Designing a minibinder for a Microvirga DUF6894 protein

A tyrosine on a loop marks the binding site of this target, a DUF6894 domain-containing protein from Microvirga. Beyond it, strands and helices present a hydrophobic surface bordered by acidic side chains.

Target sequence: MRCYFHLVNDQELLADSYGIEVTDLAMAHAEALRAIQELLQEDPALEHDLIGWSLVVADGAGKSLLSLPLGGSVQSDLASRLTSCLN

The binder has 90 residues and meets the target mainly through its third helix.

Starting binder sequence: MSYEEFKRQVEEYHRQFVELQKEMLENAPDREKRRELLRRMREKKEEVYRFMREEPVPPDLQKMLRLIILLYAILMQVIDAEAEAKRRAQ

The predicted pose of the binder on its target:
Amino acid sequence: MRCYFHLVNDQELLADSYGIEVTDLAMAHAEALRAIQELLQEDPALEHDLIGWSLVVADGAGKSLLSLPLGGSVQSDLASRLTSCLN
Amino acid sequence: MSYEEFKRQVEEYHRQFVELQKEMLENAPDREKRRELLRRMREKKEEVYRFMREEPVPPDLQKMLRLIILLYAILMQVIDAEAEAKRRAQ
């Protein structure tokens, strides 16, 4: 399946235009997390820059398969608003 | 460099990432081409990181450069793991 790795916050989108062909979504998700964690150890300033950003893994139809907050915690008020929009 | 010149360079680095991603999509089944593309991606990621460290890049544009570096890291890691998984399945 083709998966698209978008970086998003509430005002911006850095879209993945081409995606990656993946046979195992769980493996792809785990490896993306590992890459993020390794880069955070190499460049601690990245953690601050990722506050409010999420990794969204989507399919070719634009359906969100996974959403992962990246930097600091998403405030619970923002998390409630996102849940409401999805419903 | 002016703010506008920095912004133009950040946009160019993002465009270069998108081009490498497209080449990888088109060529990833070929093991030799995939490995060469991964090498080129690693070299470009380091170039972006070097630019960010050595130039007085405004803070908002530094953030964008870090996001581009992150996209490289994610793409390279997922592609490498997918190729490994396919190799083991054969």
């Amino acid at each position: 399946m083709r998966c698209y790795f978008h970086l998003v916050n509430d005002q911006e989108l850095l879209a993945d235009s081409y995606g990656i062909e993946v046979t195992d979504l769980a493996m792809a998700h785990a490896e993306a997390l590992r890459a993020i964690q390794e880069l955070l150890q190499e460049d601690p300033a990245l953690e601050h820059d990722l506050i409010g950003w999420s990794l969204v893994v989507a399919d070719g139809a634009g359906k969100s398969l996974l959403s992962l907050p990246l930097g600091g915690s998403v405030q619970s008020d923002l998390a409630s608003r996102l849940t409401s929009c999805l419903n | 460099m002016s703010y506008e010149e920095f912004k133009r360079q950040v946009e160019e680095y993002h465009r270069q990432f998108v081009e490498l991603q497209k080449e990888m999509l088109e060529n990833a089944p070929d093991r030799e081409k995939r490995r060469e593309l991964l090498r080129r991606m690693r070299e470009k990621k380091e170039e972006v990181y070097r630019f960010m460290r050595e130039e007085p890049v405004p803070p908002d544009l530094q953030k964008m450069l870090r996001l581009i570096i992150l996209l490289y890291a994610i793409l390279m890691q997922v592609i490498d793991a997918e190729a490994e998984a396919k190799r083991r399945a054969q």

Nothing here is measured in a laboratory: structures and outcomes alike are computed. Each mutant is made from the best design so far and compared with it, and only improvements are carried forward. All mutations are in the binder.

1. What happens with phenylalanine in place of Leu25, which touches target Arg2 and Tyr18, and arginine in place of Glu82, which hydrogen-bonds to target Thr23? Prediction: the modelled interface is about as good as before. Phe25 keeps the same partners, while Arg82 trades the hydrogen bonds for contact with target Glu21, which may compensate.

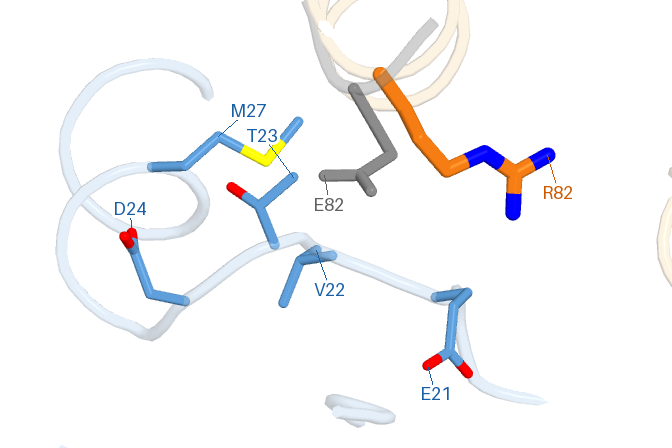
Arginine (orange) in place of Glu82 (gray), with target residues in blue, including Glu21, Val22 and Thr23. Each close-up shows one of several predicted models, with close polar atoms joined by dashes; a bond that most other predictions lack is treated as absent in the text.

2. How does the binder respond to serine in place of Leu25, glycine in place of Lys45 and methionine in place of Leu75? Leu25 meets target Arg2 and Tyr18, Lys45 grazes target Leu39, and Leu75 touches target Ile20. Prediction: computed affinity hardly moves. Met75 still reaches Ile20, whereas Ser25 only brushes its neighbors and Gly45 has no lasting partner, suggesting that those contacts are minor.

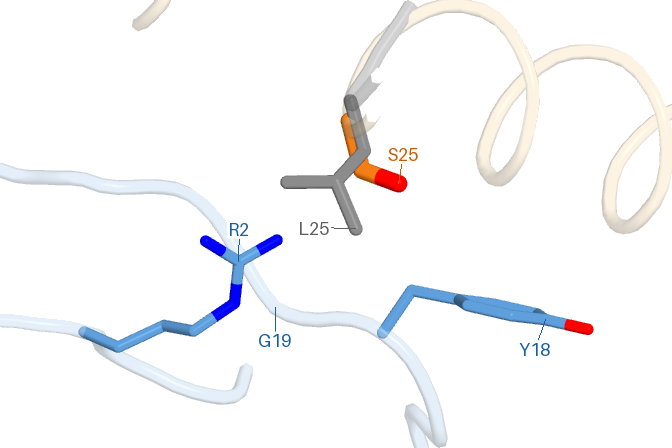
Serine in place of Leu25, with target Arg2, Tyr18 and Gly19.

3. What about arginine in place of Met52, which just reaches target Asp43, and tyrosine in place of Ile69, which rests against target Leu39? Prediction: the pair is computed to be unfavorable. Arg52 forms a salt bridge with Asp43 and Tyr69 stays on Leu39, so the contacts do not explain the loss.

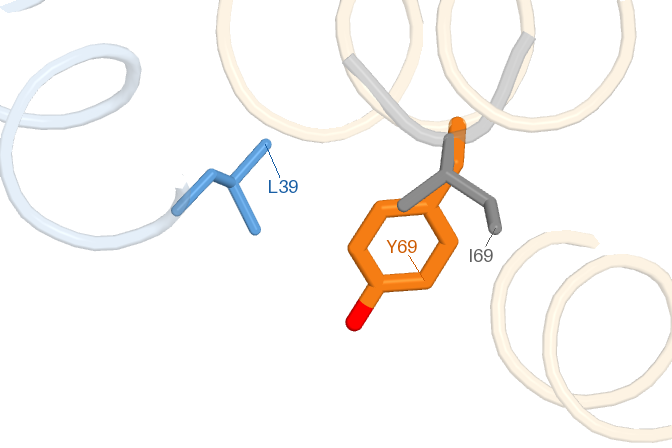
Tyrosine in place of Ile69, with target Leu39.

4. Binder Tyr49 lies against target Asp43, and binder Gln77 hydrogen-bonds to target Glu31. What follows from asparagine in place of Tyr49 and alanine in place of Gln77? Prediction: this mutant is expected to bind about equally well. Asn49 loses touch with the target and Ala77 gives up the hydrogen bond, so neither polar contact seems essential.

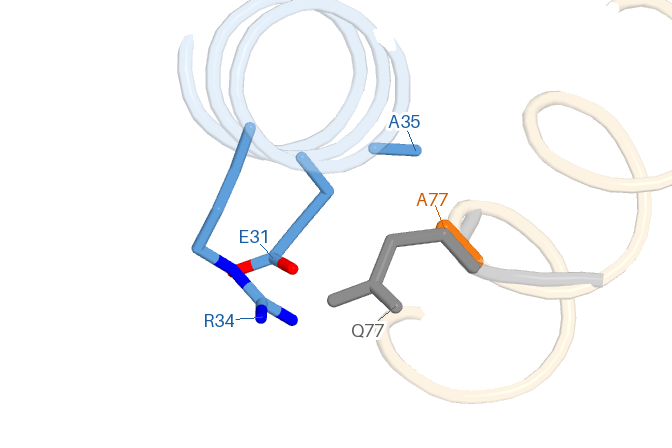
Alanine in place of Gln77, with target Glu31, Arg34 and Ala35.

5. What comes of arginine in place of Val18, beside target Tyr18, and threonine in place of Ile74, among target Phe5, Ala32 and Ile36? Prediction: the modelled interface improves, and both mutations are kept. Arg18, on the first helix, makes a salt bridge with target Asp16 and a hydrogen bond to the backbone of target Ala15. Thr74 only skims the hydrophobic surface, so the arginine's new bonds may offset lost packing, though neither mutation is tested alone.

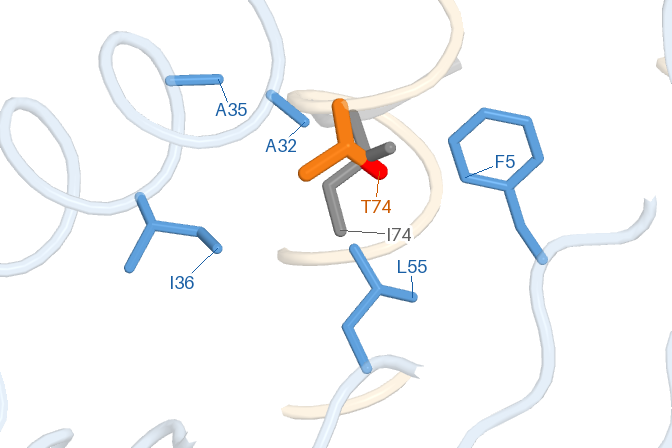
Threonine in place of Ile74, with target Phe5, Ala32, Ile36 and Leu55.

6. What is the effect of histidine in place of Arg53, phenylalanine in place of Arg66 and tryptophan in place of Leu67? Arg53 has no regular target partner, Arg66 pairs with target Asp43 and Asp49, and Leu67 sits among target Leu7, Leu14, Leu50 and Trp53. Prediction: the mutations are expected to destabilize the complex. The binder shifts, His53 bonds to Asp43, Phe66 meets target leucines, and Trp67 bonds to the backbone of target Phe5. These gains probably cannot repay the loss of Arg66's salt bridges and of hydrogen bonds from the first helix.

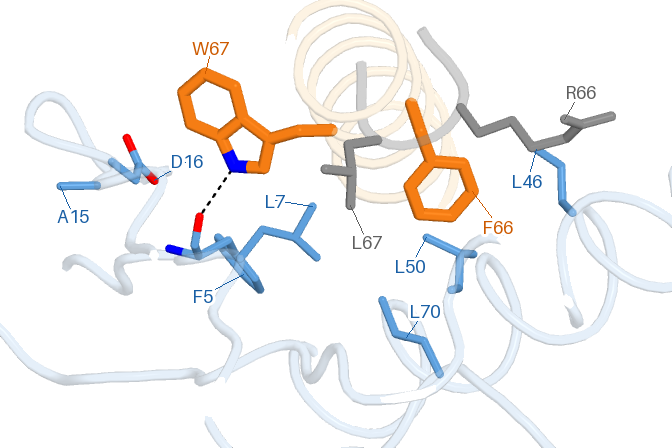
Tryptophan in place of Leu67 and phenylalanine in place of Arg66, with target Phe5, Leu7, Leu46 and Leu50.

7. Binder Arg8 makes no lasting target contact, Arg18 holds target Ala15 and Asp16, and Val78 nestles among target Phe5, Ile20, Ala28 and Ala32. What results from glutamate in place of Arg8, glutamine in place of Arg18 and isoleucine in place of Val78? Prediction: modelled affinity stays roughly level. Ile78 keeps most of valine's neighbors, while Gln18 loses the arginine's bonds, which cautions against treating them as indispensable.

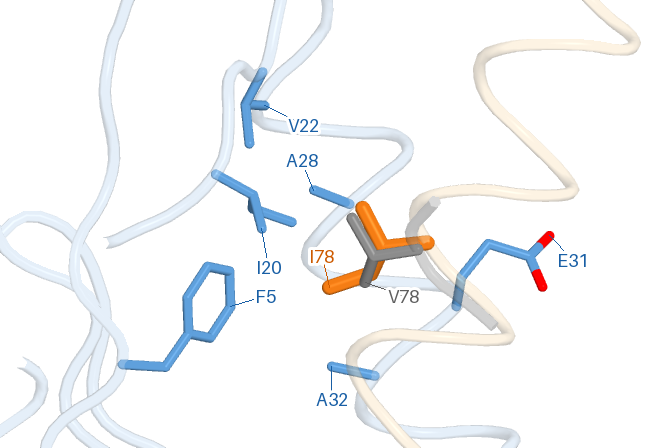
Isoleucine in place of Val78, with target Phe5, Ile20, Ala28 and Ala32.

8. What should we expect from tyrosine in place of Leu70, glycine in place of Ala73 and leucine in place of Glu82? The first two original residues touch target Leu39, and Glu82 bonds to target Thr23 and Asp24. Prediction: computed affinity decreases sharply. The binder cannot be placed reliably, so its new contacts are unknown. A bulky polar ring among leucines, a helix loosened by glycine and lost hydrogen bonds could each contribute.

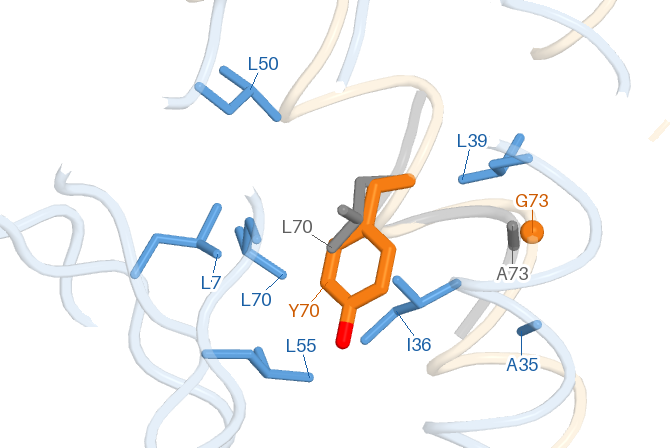
Tyrosine in place of Leu70 and glycine in place of Ala73, laid onto the earlier pose, with target Leu7, Ile36 and Leu39.

9. How do phenylalanine in place of Gln21, tryptophan in place of Arg66 and phenylalanine in place of Leu70 fare? Gln21 bonds to target Asp16 and Gly19, Arg66 to target Asp43 and Asp49, and binder Leu70 touches the target's Leu39 and Leu70. Prediction: the modelled interface deteriorates greatly. Phe70 reaches more hydrophobic neighbors, but Phe21 and Trp66 forfeit the polar bonds, and binder Arg18 loses its salt bridge. Extra packing appears to be a poor substitute for these pairings.

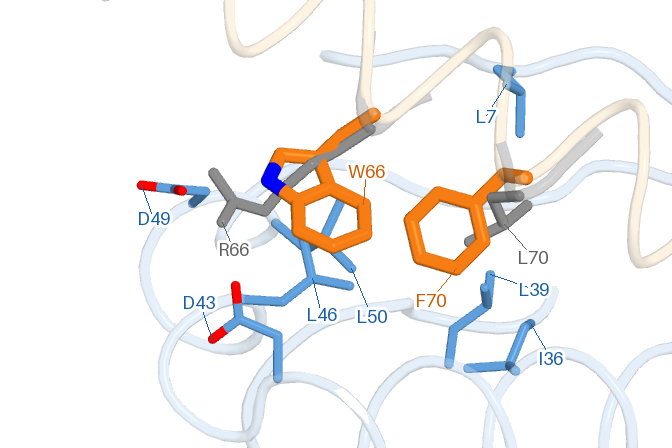
Phenylalanine in place of Leu70 and tryptophan in place of Arg66, with target Leu39, Asp43, Leu46 and Asp49.

10. What do serine in place of Asp30, in a loop, and glycine in place of Ala83, in the third helix, bring about? Neither original residue steadily touches the target. Prediction: the pair is computed to be about neutral. The replacements also stay out of the interface, which probably explains it.

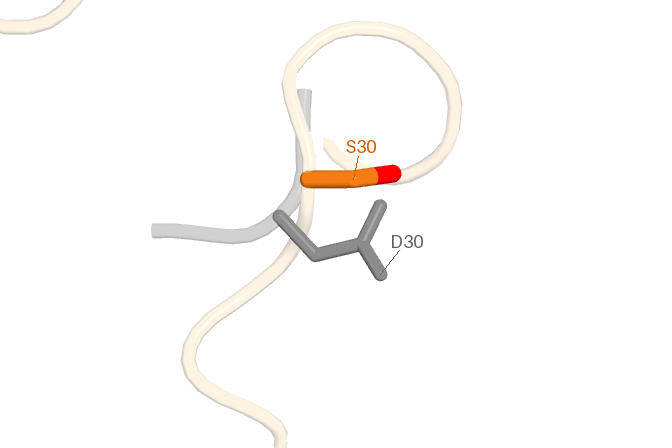
Serine in place of Asp30, with no target residue near enough to draw.

11. Binder Met64 touches target Leu14, Thr74 skims target Ala32 and Ile36, and Val78 contacts target Phe5, Ile20, Ala28 and Ala32. What happens with isoleucine in place of Met64, phenylalanine in place of Thr74 and tyrosine in place of Val78? Prediction: this mutant is expected to be a stronger binder and becomes the best design so far. Ile64 adds target Trp53, Phe74 settles against target Phe5, Ala28, Glu31 and Ala32, and Tyr78 hydrogen-bonds to the backbone of target Thr23. Fuller coverage of the hydrophobic surface is a plausible shared cause.

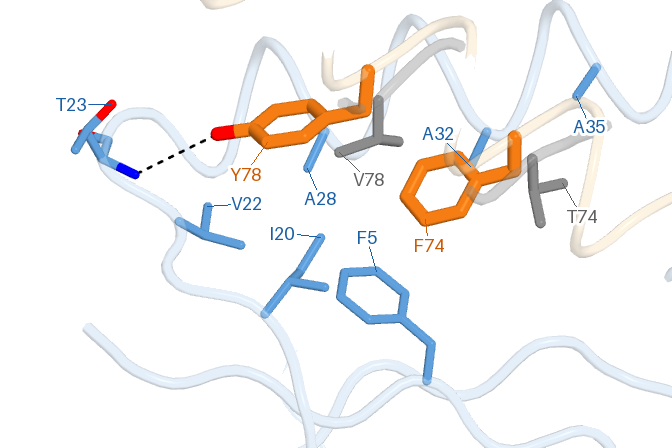
Tyrosine in place of Val78 and phenylalanine in place of Thr74, with target Phe5, Ile20, Thr23 and Ala32.

12. What about tyrosine in place of each of Lys22, Leu67 and Phe74? Lys22 leans on target Tyr18, Leu67 on target leucines and Trp53, and Phe74 on the patch around target Phe5. Prediction: the mutations are computed to be highly unfavorable. No dependable bound arrangement emerges, so we can only suspect that hydroxyl groups at 67 and 74, or added bulk, suit these nonpolar surroundings badly.

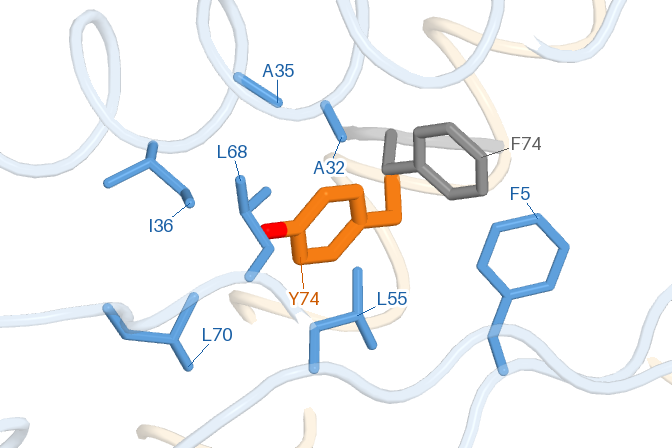
Tyrosine in place of Phe74, with target Phe5, Ala32, Ile36 and Leu55.

13. What follows from isoleucine in place of Phe74 and valine in place of Tyr78, restoring the starting residues? Both rings touch target Ala28, and Tyr78 bonds to target Thr23. Prediction: modelled affinity decreases steeply. Ile74 and Val78 both contact target Phe5, but Tyr78's hydrogen bond is gone, as are those from binder Arg18 to the backbone of target Phe5 and Leu14. In this background, the aromatic pair seems to support the fit.

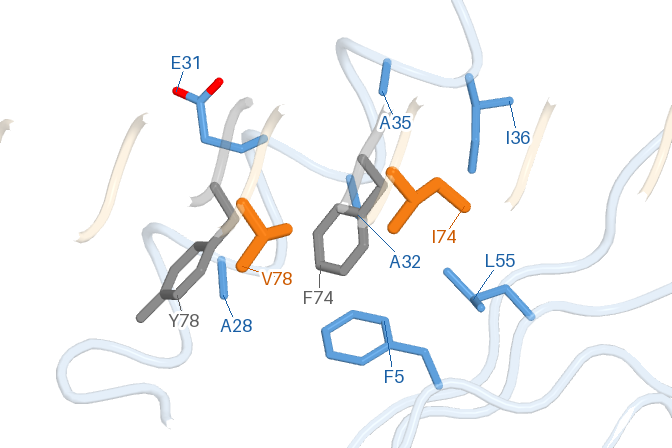
Valine in place of Tyr78 and isoleucine in place of Phe74, with target Phe5, Ala28, Ala32 and Leu55.

14. And what if isoleucine in place of Phe74 and valine in place of Tyr78, on that same patch, come with tyrosine in place of Met41, a second-helix residue without a steady target partner? Prediction: the combination is expected to stabilize the complex, and all three mutations are kept. The binder shifts, Ile74 meets target Ala32 and Ile36, Val78 regains its starting neighbors, and binder Lys45 forms a salt bridge with target Glu42. Only Tyr41 separates this mutant from the previous one, yet it has no lasting target contact to explain the difference. It may act indirectly by adjusting how the binder's helices sit together.

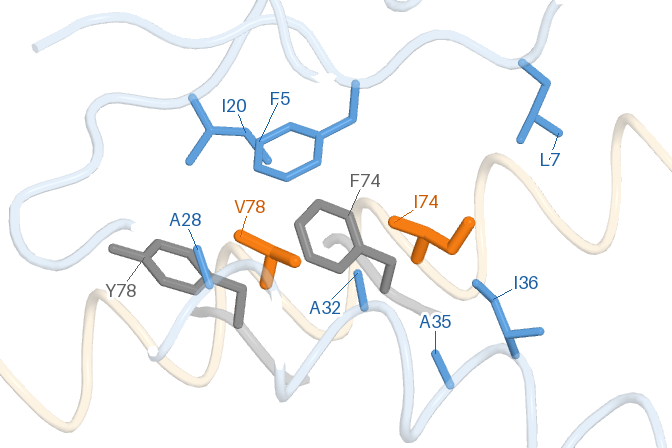
Valine in place of Tyr78 and isoleucine in place of Phe74, with target Phe5, Ile20, Ala32 and Ile36.

15. How do leucine in place of Lys63, next to target Asp49, and phenylalanine in place of Leu75, against target Phe5 and Asp16, compare? Prediction: a weaker binder is expected. Phe75 keeps the same partners, while Leu63 scarcely reaches Asp49. Removing a positive charge beside that acid may be the cost.

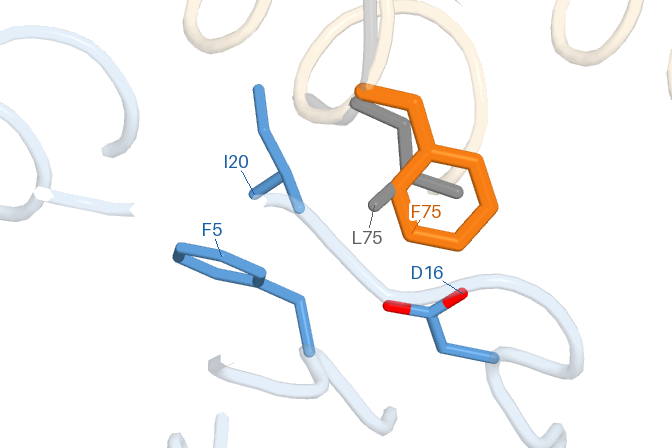
Phenylalanine in place of Leu75, with target Phe5, Asp16 and Ile20.

16. Binder Leu25 touches target Tyr18, Leu75 meets target Phe5 and Asp16, and Ala85 meets target Met27. What comes of tyrosine in place of Leu25, isoleucine in place of Leu75 and leucine in place of Ala85? Prediction: the modelled interface deteriorates. Tyr25 hydrogen-bonds to target Arg2, Ile75 adds target Ile20, and Leu85 stays on Met27. Binder Gln77 loses its bond to target Glu31, but that bond seemed dispensable earlier, so the contacts offer no clear cause.

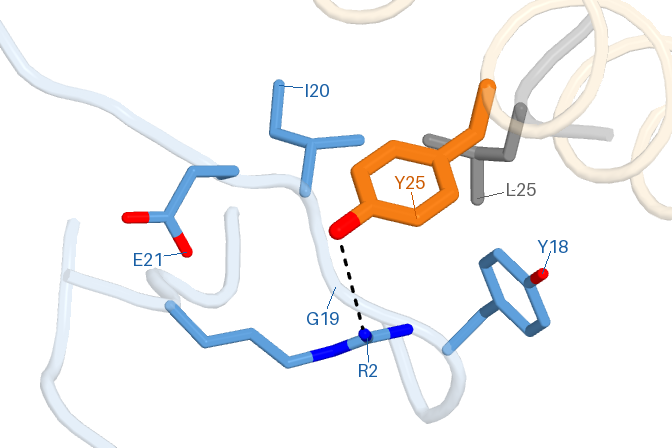
Tyrosine in place of Leu25, with target Arg2, Tyr18, Ile20 and Glu21.

17. What results from glycine in place of Gln77, lysine in place of Val78 and tyrosine in place of Ala81? Gln77 and Ala81 contact target Glu31, while Val78 occupies the patch around target Phe5 and Ile20. Prediction: computed affinity decreases. Gly77 loses contact, Tyr81 meets Ile20, and Lys78 leaves the patch for a salt bridge with target Glu38. A charge probably cannot sit where valine did, prompting the rearrangement.

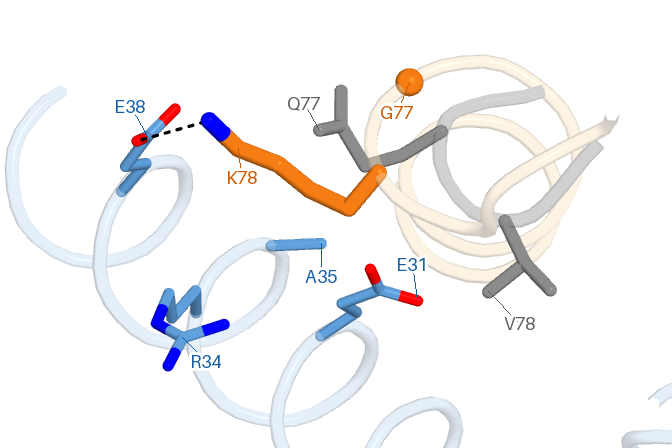
Lysine in place of Val78 and glycine in place of Gln77, with the old binder laid onto the new pose beside target Glu31, Ala35 and Glu38.

The best design overall is mutant 14, predicted to bind far more strongly than the start. It carries arginine in place of Val18, tyrosine in place of Met41 and isoleucine in place of Met64.

Final binder sequence: MSYEEFKRQVEEYHRQFRELQKEMLENAPDREKRRELLRRYREKKEEVYRFMREEPVPPDLQKILRLIILLYAILMQVIDAEAEAKRRAQ

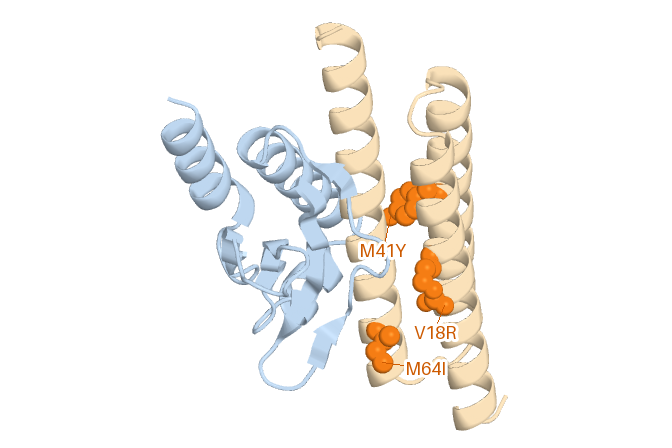
The final complex, with the target pale blue, the binder pale orange and side chains that differ from the start as orange spheres.

What, then, does this target want? The predictions favor a helix whose nonpolar face, binder Leu67, Leu70, Leu71, Ile74, Leu75 and Val78, covers the target's surface around Phe5, Leu7, Ile36 and Leu39. The preferred size at 74 and 78 depends on the rest of the binder: phenylalanine and tyrosine do better with Met41, while isoleucine and valine do best once Tyr41 is present.

Around that core, the predictions favor polar partners for the target's acids: binder Lys63 and Arg66 by target Asp49 and Asp43, binder Lys45 by target Glu42, and binder Gln21 by target Asp16. Positions 18, 25, 49 and 77 each tolerate lost contacts in at least one mutant. The changes to avoid, judged only from combined mutations, are hydrophobic replacements at 21, 63 or 66, aromatic rings at 67 or 70, tyrosine at 74 and a positive charge at 78.